# A minibinder against a response regulator receiver protein

## The target and its site

Our target is a response regulator receiver protein from Geobacteraceae, and the sequence may cover just one domain of it. The site spans a strand of the target and the helices and loops around it.

Here is the target: MKTILLIDDSRPQLLSAKFTLQHGGHRVETVSDPLLALDRIKEVEPDLIITDINMPGKDGIAIVREVRQLAQFSSTPLLVMSTDSQKHLFEQARVAGASGWLMKPVKQEDLLATVNKLLSRE

And here is the starting design, a 70-residue minibinder: GSKNFSEEERRRIRFALEIIEDMLRELEEGKKVAPFGLMVHFEGAKVDADLGDDPEDYRRAIEEARRLLQ

Here is the predicted structure of the unmutated complex.
Amino acid sequence: MKTILLIDDSRPQLLSAKFTLQHGGHRVETVSDPLLALDRIKEVEPDLIITDINMPGKDGIAIVREVRQLAQFSSTPLLVMSTDSQKHLFEQARVAGASGWLMKPVKQEDLLATVNKLLSRE
Amino acid sequence: GSKNFSEEERRRIRFALEIIEDMLRELEEGKKVAPFGLMVHFEGAKVDADLGDDPEDYRRAIEEARRLLQ
Repeated sequence: MKTILLIDDSRPQLLSAKFTLQHGGHRVETVSDPLLALDRIKEVEPDLIITDINMPGKDGIAIVREVRQLAQFSSTPLLVMSTDSQKHLFEQARVAGASGWLMKPVKQEDLLATVNKLLSRE
Repeated sequence: GSKNFSEEERRRIRFALEIIEDMLRELEEGKKVAPFGLMVHFEGAKVDADLGDDPEDYRRAIEEARRLLQ
């Protein structure tokens, strides 16, 4: 069992992803306010972080950058989820230290497969 | 064999193809390329790549993406 932290300001998307990952055997913690994300990350100490990109107040790429400034999370998988096909956003996320990019919409089984793949590295 | 994908689906496949090609180019130029998971999925097809330091993983993903676009 691994602990996953989901960051998404959309409550329906947050609950859908939580449901999927819980049924995959993972413990799931959620954050709907991106401004609280870093504090929750430090508190939860997740094995994987999933963040949406477009959120009011703080975008997911900024969260990726902040997490990678913390030594204890330098290797923690960071999955970015996005509806965008913009190459510059992909490159910004990758340079910031994201571990993967999952383009929405995504089937429940593909979300779980991607998560399990990221968790099984090492 | 090709499948009739919508314009949006084709755009997503092309996005994945360009990303993988760019990352392979970096790897072949001797740059450090951190392992990266890329998933672009839609009805009936997906590009699912676990990209690291082995150029064959990139070439396989590129071939798959190109096949989907035919």

All the structures and binding outcomes we discuss come from computation, and none has been measured. Each mutant makes one edit to the best design so far.

## The binder's first helix and first strand

We begin with I to E at position 19, where the binder's helix rests against target F90. Predicted binding is about the same. The glutamate still touches F90 and forms a salt bridge with target K87, but it also approaches target E91, so attraction and repulsion may cancel. Isoleucine stays.

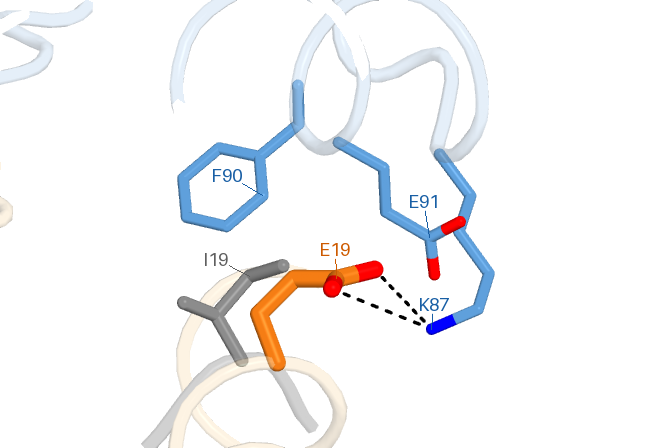
I to E at position 19, with the old side chain gray, the new one orange, and target K87, F90 and E91 blue. Here and below, any dashes link polar atoms that lie close in one sampled model; a bond that most other predictions lack is treated as absent in the text.

Now try M to L at position 39. This strand residue makes backbone hydrogen bonds with target W101 and M103, and its side chain lies against target L102. The calculation shows no real preference. Leucine preserves those contacts and also reaches target D110, apparently to little effect. We keep methionine.

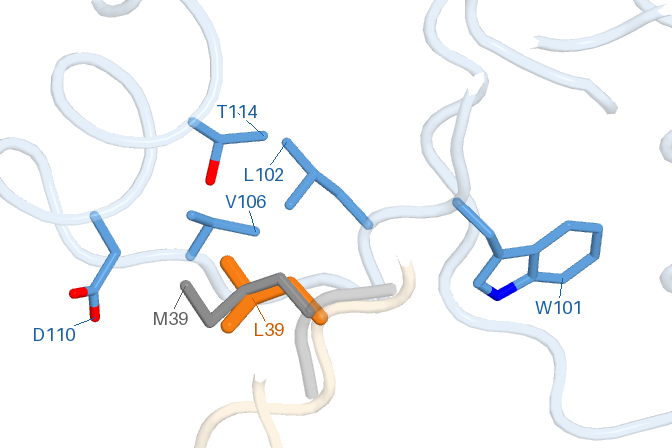
M to L at position 39, with target W101, L102 and D110.

What about E to Y at position 26? The glutamate forms a salt bridge with target R94, although it sits near the like charge of target E91. The modelled interaction gets weaker. The mutant has no reliable placement, so we can only suspect that losing the bridge is responsible. Glutamate stays.

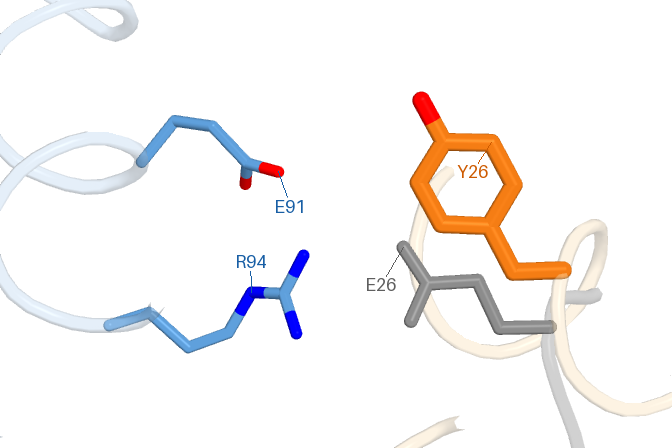
E to Y at position 26, beside target E91 and R94.

Next is R to K at position 11, a helix residue with no consistent target contact. Predicted binding hardly moves. Lysine finds no lasting partner either, which probably explains the result, and we retain arginine.

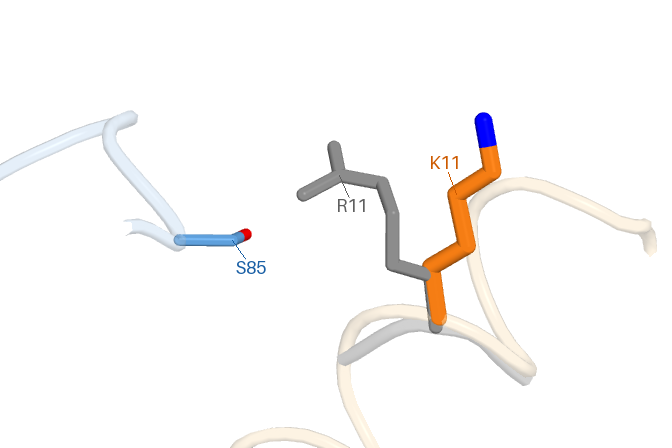
R to K at position 11, with target S85.

Back on the strand, we try M to R at position 39, putting a charge where methionine meets target L102. The modelled interaction is essentially unchanged. The backbone bonds and L102 contact survive, which may be why proximity to the positive target K117 and R121 is tolerated. Meanwhile, K117 switches its salt bridge from binder D48 to D50. Methionine remains.

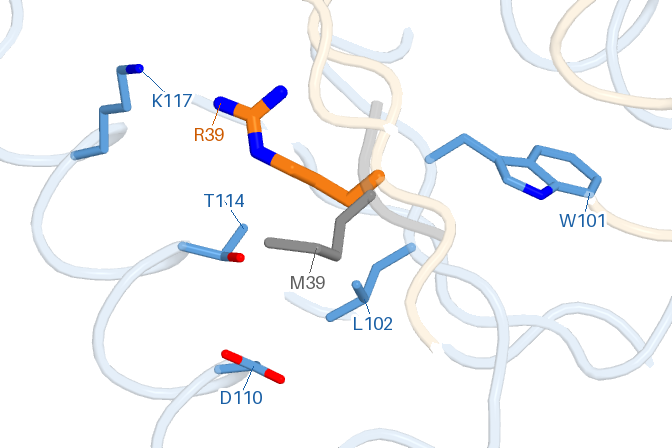
M to R at position 39, with target W101, L102 and K117.

Consider F to T at position 36. The ring lies among target F90, R94 and the stretch from A98 to W101. This edit is disfavored by the calculation, which finds no dependable bound arrangement. A small, polar threonine probably cannot cover the same surface, so we keep phenylalanine.

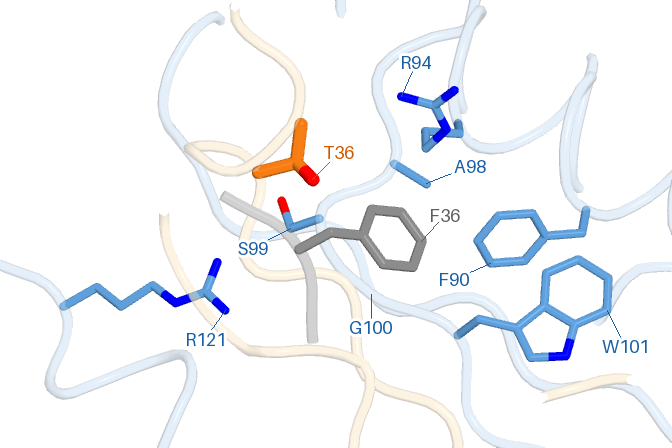
F to T at position 36, laid onto the earlier design's pose, with target F90, R94 and W101.

With D to S at position 22, we replace an aspartate that pairs with target K87 and lies near target E91. Predicted binding holds level. Serine only grazes them, so an attraction and a repulsion may have disappeared together. Aspartate stays.

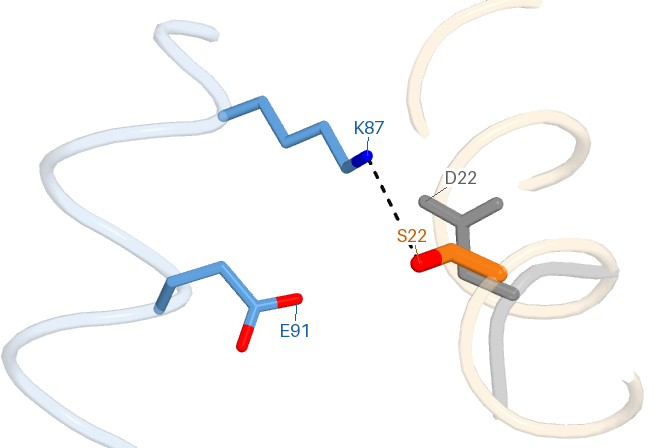
D to S at position 22, beside target K87 and E91.

Now take F to R at position 15. This ring nestles against target S85, Q86, K87, F90, W101 and M103. Predicted binding is weaker, and the mutant's position on the target is uncertain. A charged group plausibly suits this partly hydrophobic patch less well than a ring does. We drop the edit.

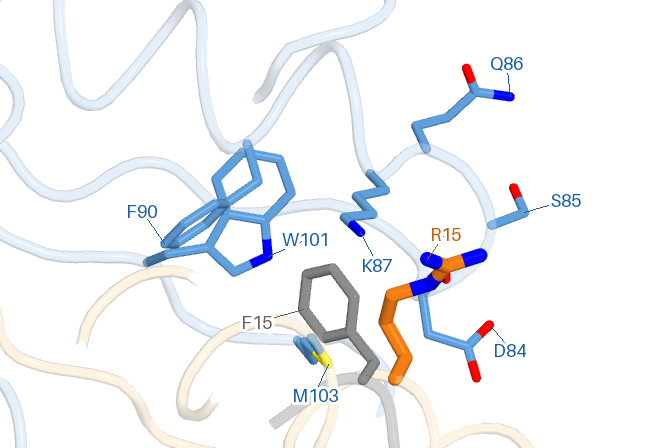
F to R at position 15, among target S85, K87, F90, W101 and M103.

A turn along the helix comes E to Q at position 18, where glutamate just brushes target K87. The calculation rates the two alike. Glutamine makes closer contact with K87, but that seems to add little, and glutamate remains.

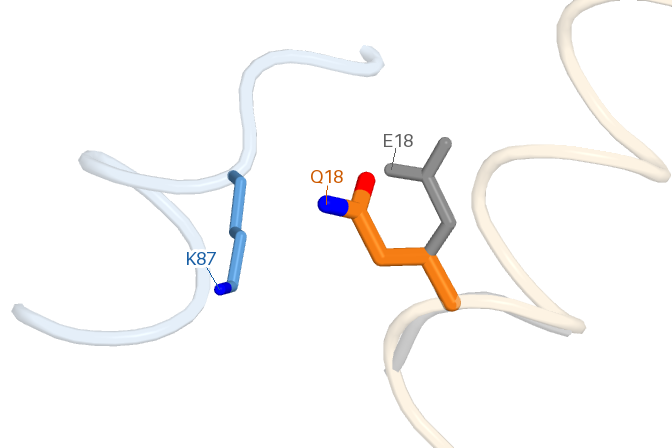
E to Q at position 18, with target K87.

## Along the paired strands and their flanks

Our next edit is G to V at position 37. Glycine forms backbone hydrogen bonds with target S99 and W101. The modelled interaction gets stronger. Valine keeps those bonds and reaches target K117 and L118, while packing against target D110 passes from binder H41 to M39. Added nonpolar contact is a likely reason, and valine's preference for strands may help too. This becomes the best design so far.

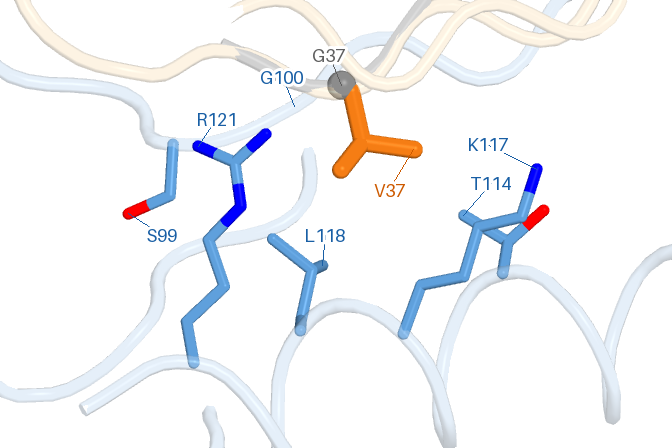
G to V at position 37, with target S99, K117 and L118.

On that background we make E to N at position 26, again replacing the partner of target R94. The calculation disfavors it. The shorter, neutral asparagine scarcely reaches R94. Together with the tyrosine mutant, this suggests that the salt bridge outweighs any repulsion from target E91. We keep glutamate.

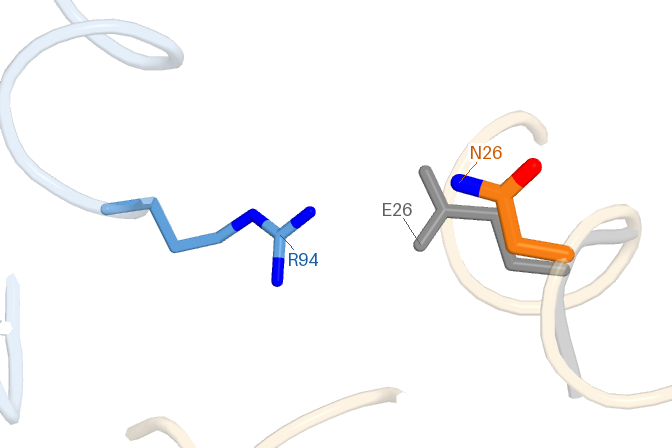
E to N at position 26, beside target R94.

Then comes M to V at position 39, where methionine now touches target L102 and D110. Predicted binding is much as before. Valine loses the D110 contact but keeps L102 and the backbone bonds, and binder D50 settles against target K117. Every residue tried here preserves the strand pairing, which may explain the tolerance. Methionine stays.

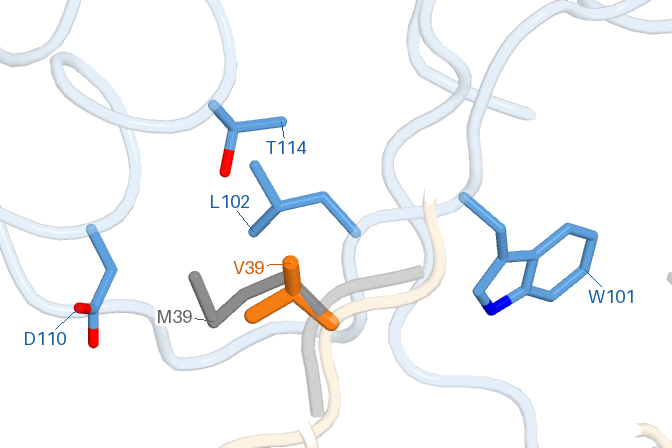
M to V at position 39, with target W101, L102 and D110.

On the binder's second strand, D to S at position 50 removes a salt bridge with target R121. We see no appreciable change in the modelled interaction. Serine makes only glancing contact with target K117, so the bridge appears dispensable. The edit is not carried forward.

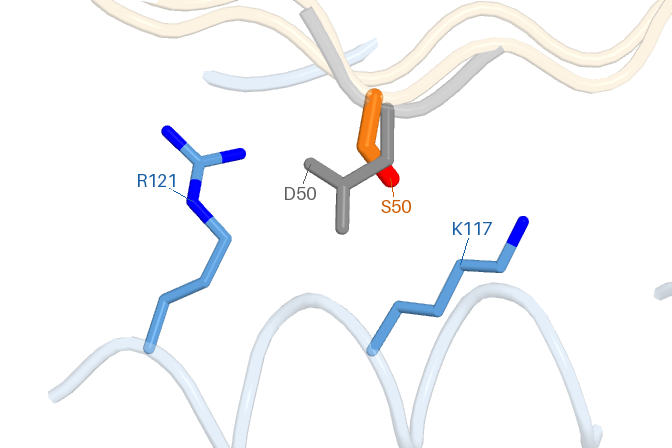
D to S at position 50, with target K117 and R121.

Now consider H to S at position 41. In the best design so far, this histidine leans on target K107. Predicted binding is far stronger. Serine forms a hydrogen bond with target D110, and its small side chain may bring a donor to that carboxylate more comfortably than a bulky ring can. We carry it forward alongside binder V37.

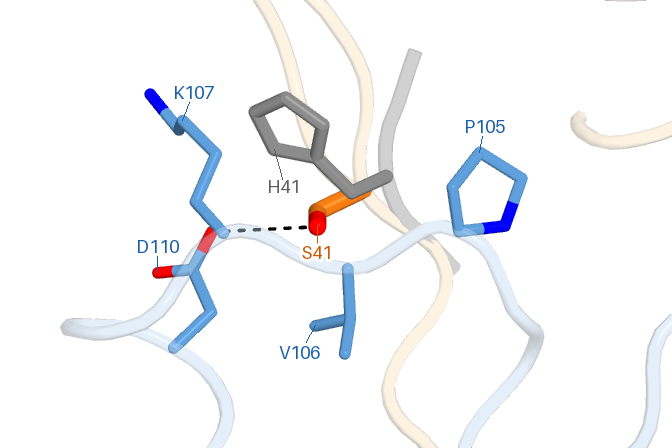
H to S at position 41, with target V106, K107 and D110.

## Around the target's loops and helices

We turn to R to I at position 12. The arginine currently lies against target M103 and hydrogen-bonds to the backbone of target M103 and P105. The calculation is indifferent. Isoleucine only skims target S85, while binder P35 gains contact with target R121. The contacts do not clearly explain why losing those bonds costs so little. Arginine stays.

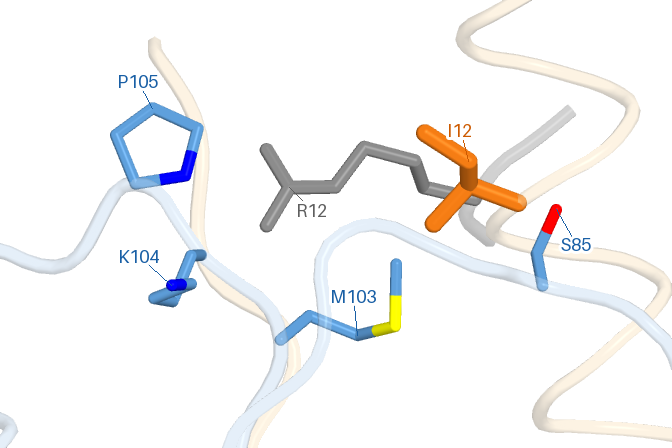
R to I at position 12, with target S85, M103 and P105.

Next, F to E at position 15 puts an acid where the ring spans the target's S85 loop, F90, W101 and M103. The modelled interaction weakens. Glutamate touches and hydrogen-bonds to S85 alone, and binder S41 gains a bond to the backbone of target K107. As with arginine, the probable cost is the ring's broad packing, so phenylalanine remains.

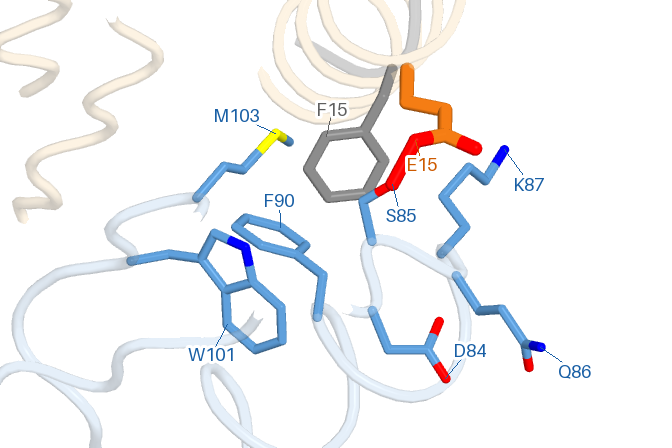
F to E at position 15, among target S85, F90, W101 and M103.

What happens with F to L at position 42, where the ring hardly meets target K107? The edit is favored by the calculation. The leucine's backbone hydrogen-bonds to K107, and binder S41 now fits against target V106 and K107 and bonds to the K107 backbone. Elsewhere, binder R11 loses a hydrogen bond to target S85, and binder F15 loses contact with target W101. The benefit may be indirect, with leucine letting the strand settle against the loop. This is now the best design so far.

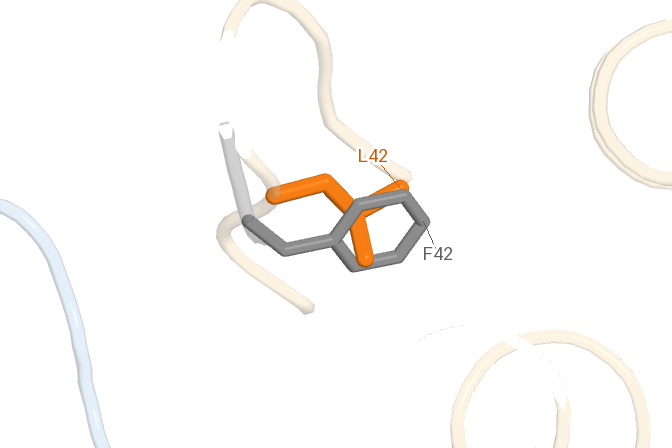
F to L at position 42, with no target residue near enough to be drawn.

Take L to R at position 38, where leucine sits against target W101. Predicted binding is far weaker. Arginine instead contacts target L102, hydrogen-bonds to target T114 and forms a salt bridge with target D110, while binder D50 pairs with target K117. But binder M23 loses target F90 and R94, binder V40 loses target M103, and binder D22 nears the like charge of target E91. The new polar contacts seem to come at the expense of hydrophobic packing across the interface. We keep leucine.

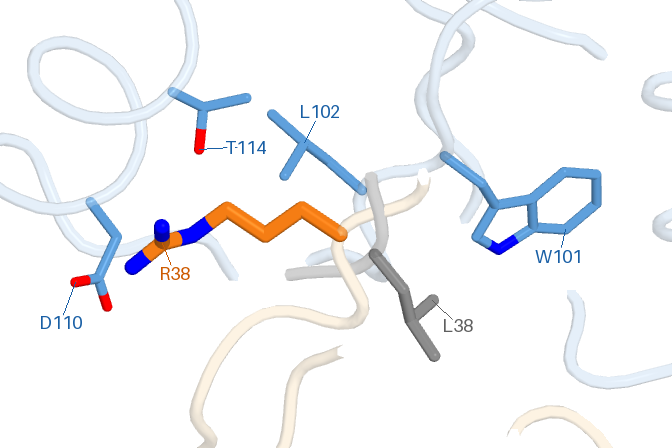
L to R at position 38, with target W101, L102, D110 and T114.

In a binder loop, V to Q at position 33 replaces a residue in faint contact with target R94. The modelled interaction stays about level. Glutamine hydrogen-bonds to R94, and binder D50 gains a salt bridge with target K117. Such contacts may do little more than replace bonds to water. Valine stays.

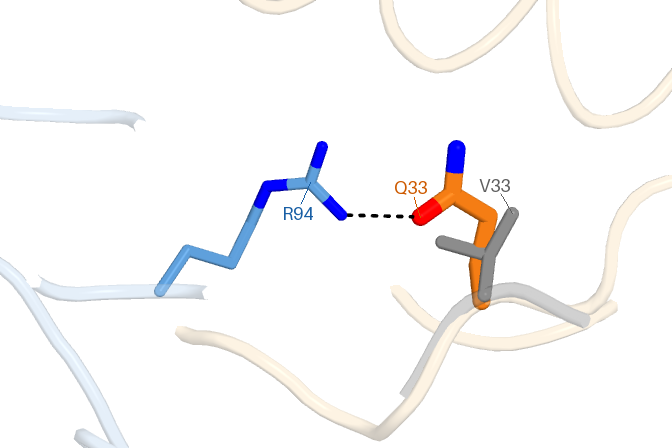
V to Q at position 33, beside target R94.

## The interface as a whole

The best design overall combines G to V at position 37, H to S at position 41 and F to L at position 42. Its predicted binding is far stronger than the starting design's, and its interface is modelled with confidence.

Here is its sequence: GSKNFSEEERRRIRFALEIIEDMLRELEEGKKVAPFVLMVSLEGAKVDADLGDDPEDYRRAIEEARRLLQ

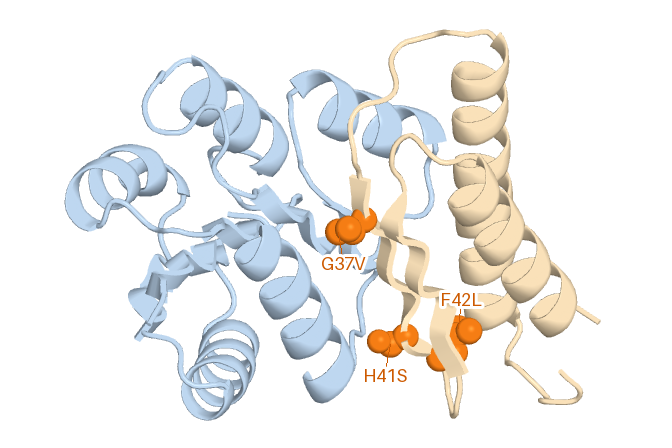
The final complex, with the target pale blue, the binder pale orange and side chains that differ from the start as orange spheres.

So what does this target want? The predictions favor a binder strand whose backbone, at positions 37 and 39, pairs with target S99, W101 and M103. Along it they prefer a compact hydrophobic valine at 37 to reach target L118, a small hydrogen-bonding serine at 41 for target D110, and leucine over phenylalanine at 42. Position 39 accepts varied side chains.

They also favor hydrophobic cover over target F90, W101 and M103, supplied by binder F15, F36 and L38, with binder I19, M23 and V40 alongside. Among the charged binder residues tested, E26 matters most, apparently through its pairing with target R94, whereas R12, D22 and D50 can each be replaced with little predicted change.

The calculations argue against putting charge at binder positions 15 or 38, swapping the ring at 36 for a small polar group, or removing the acid at 26. Where a new polar contact comes at the cost of broad hydrophobic packing, the predictions favor keeping the packing.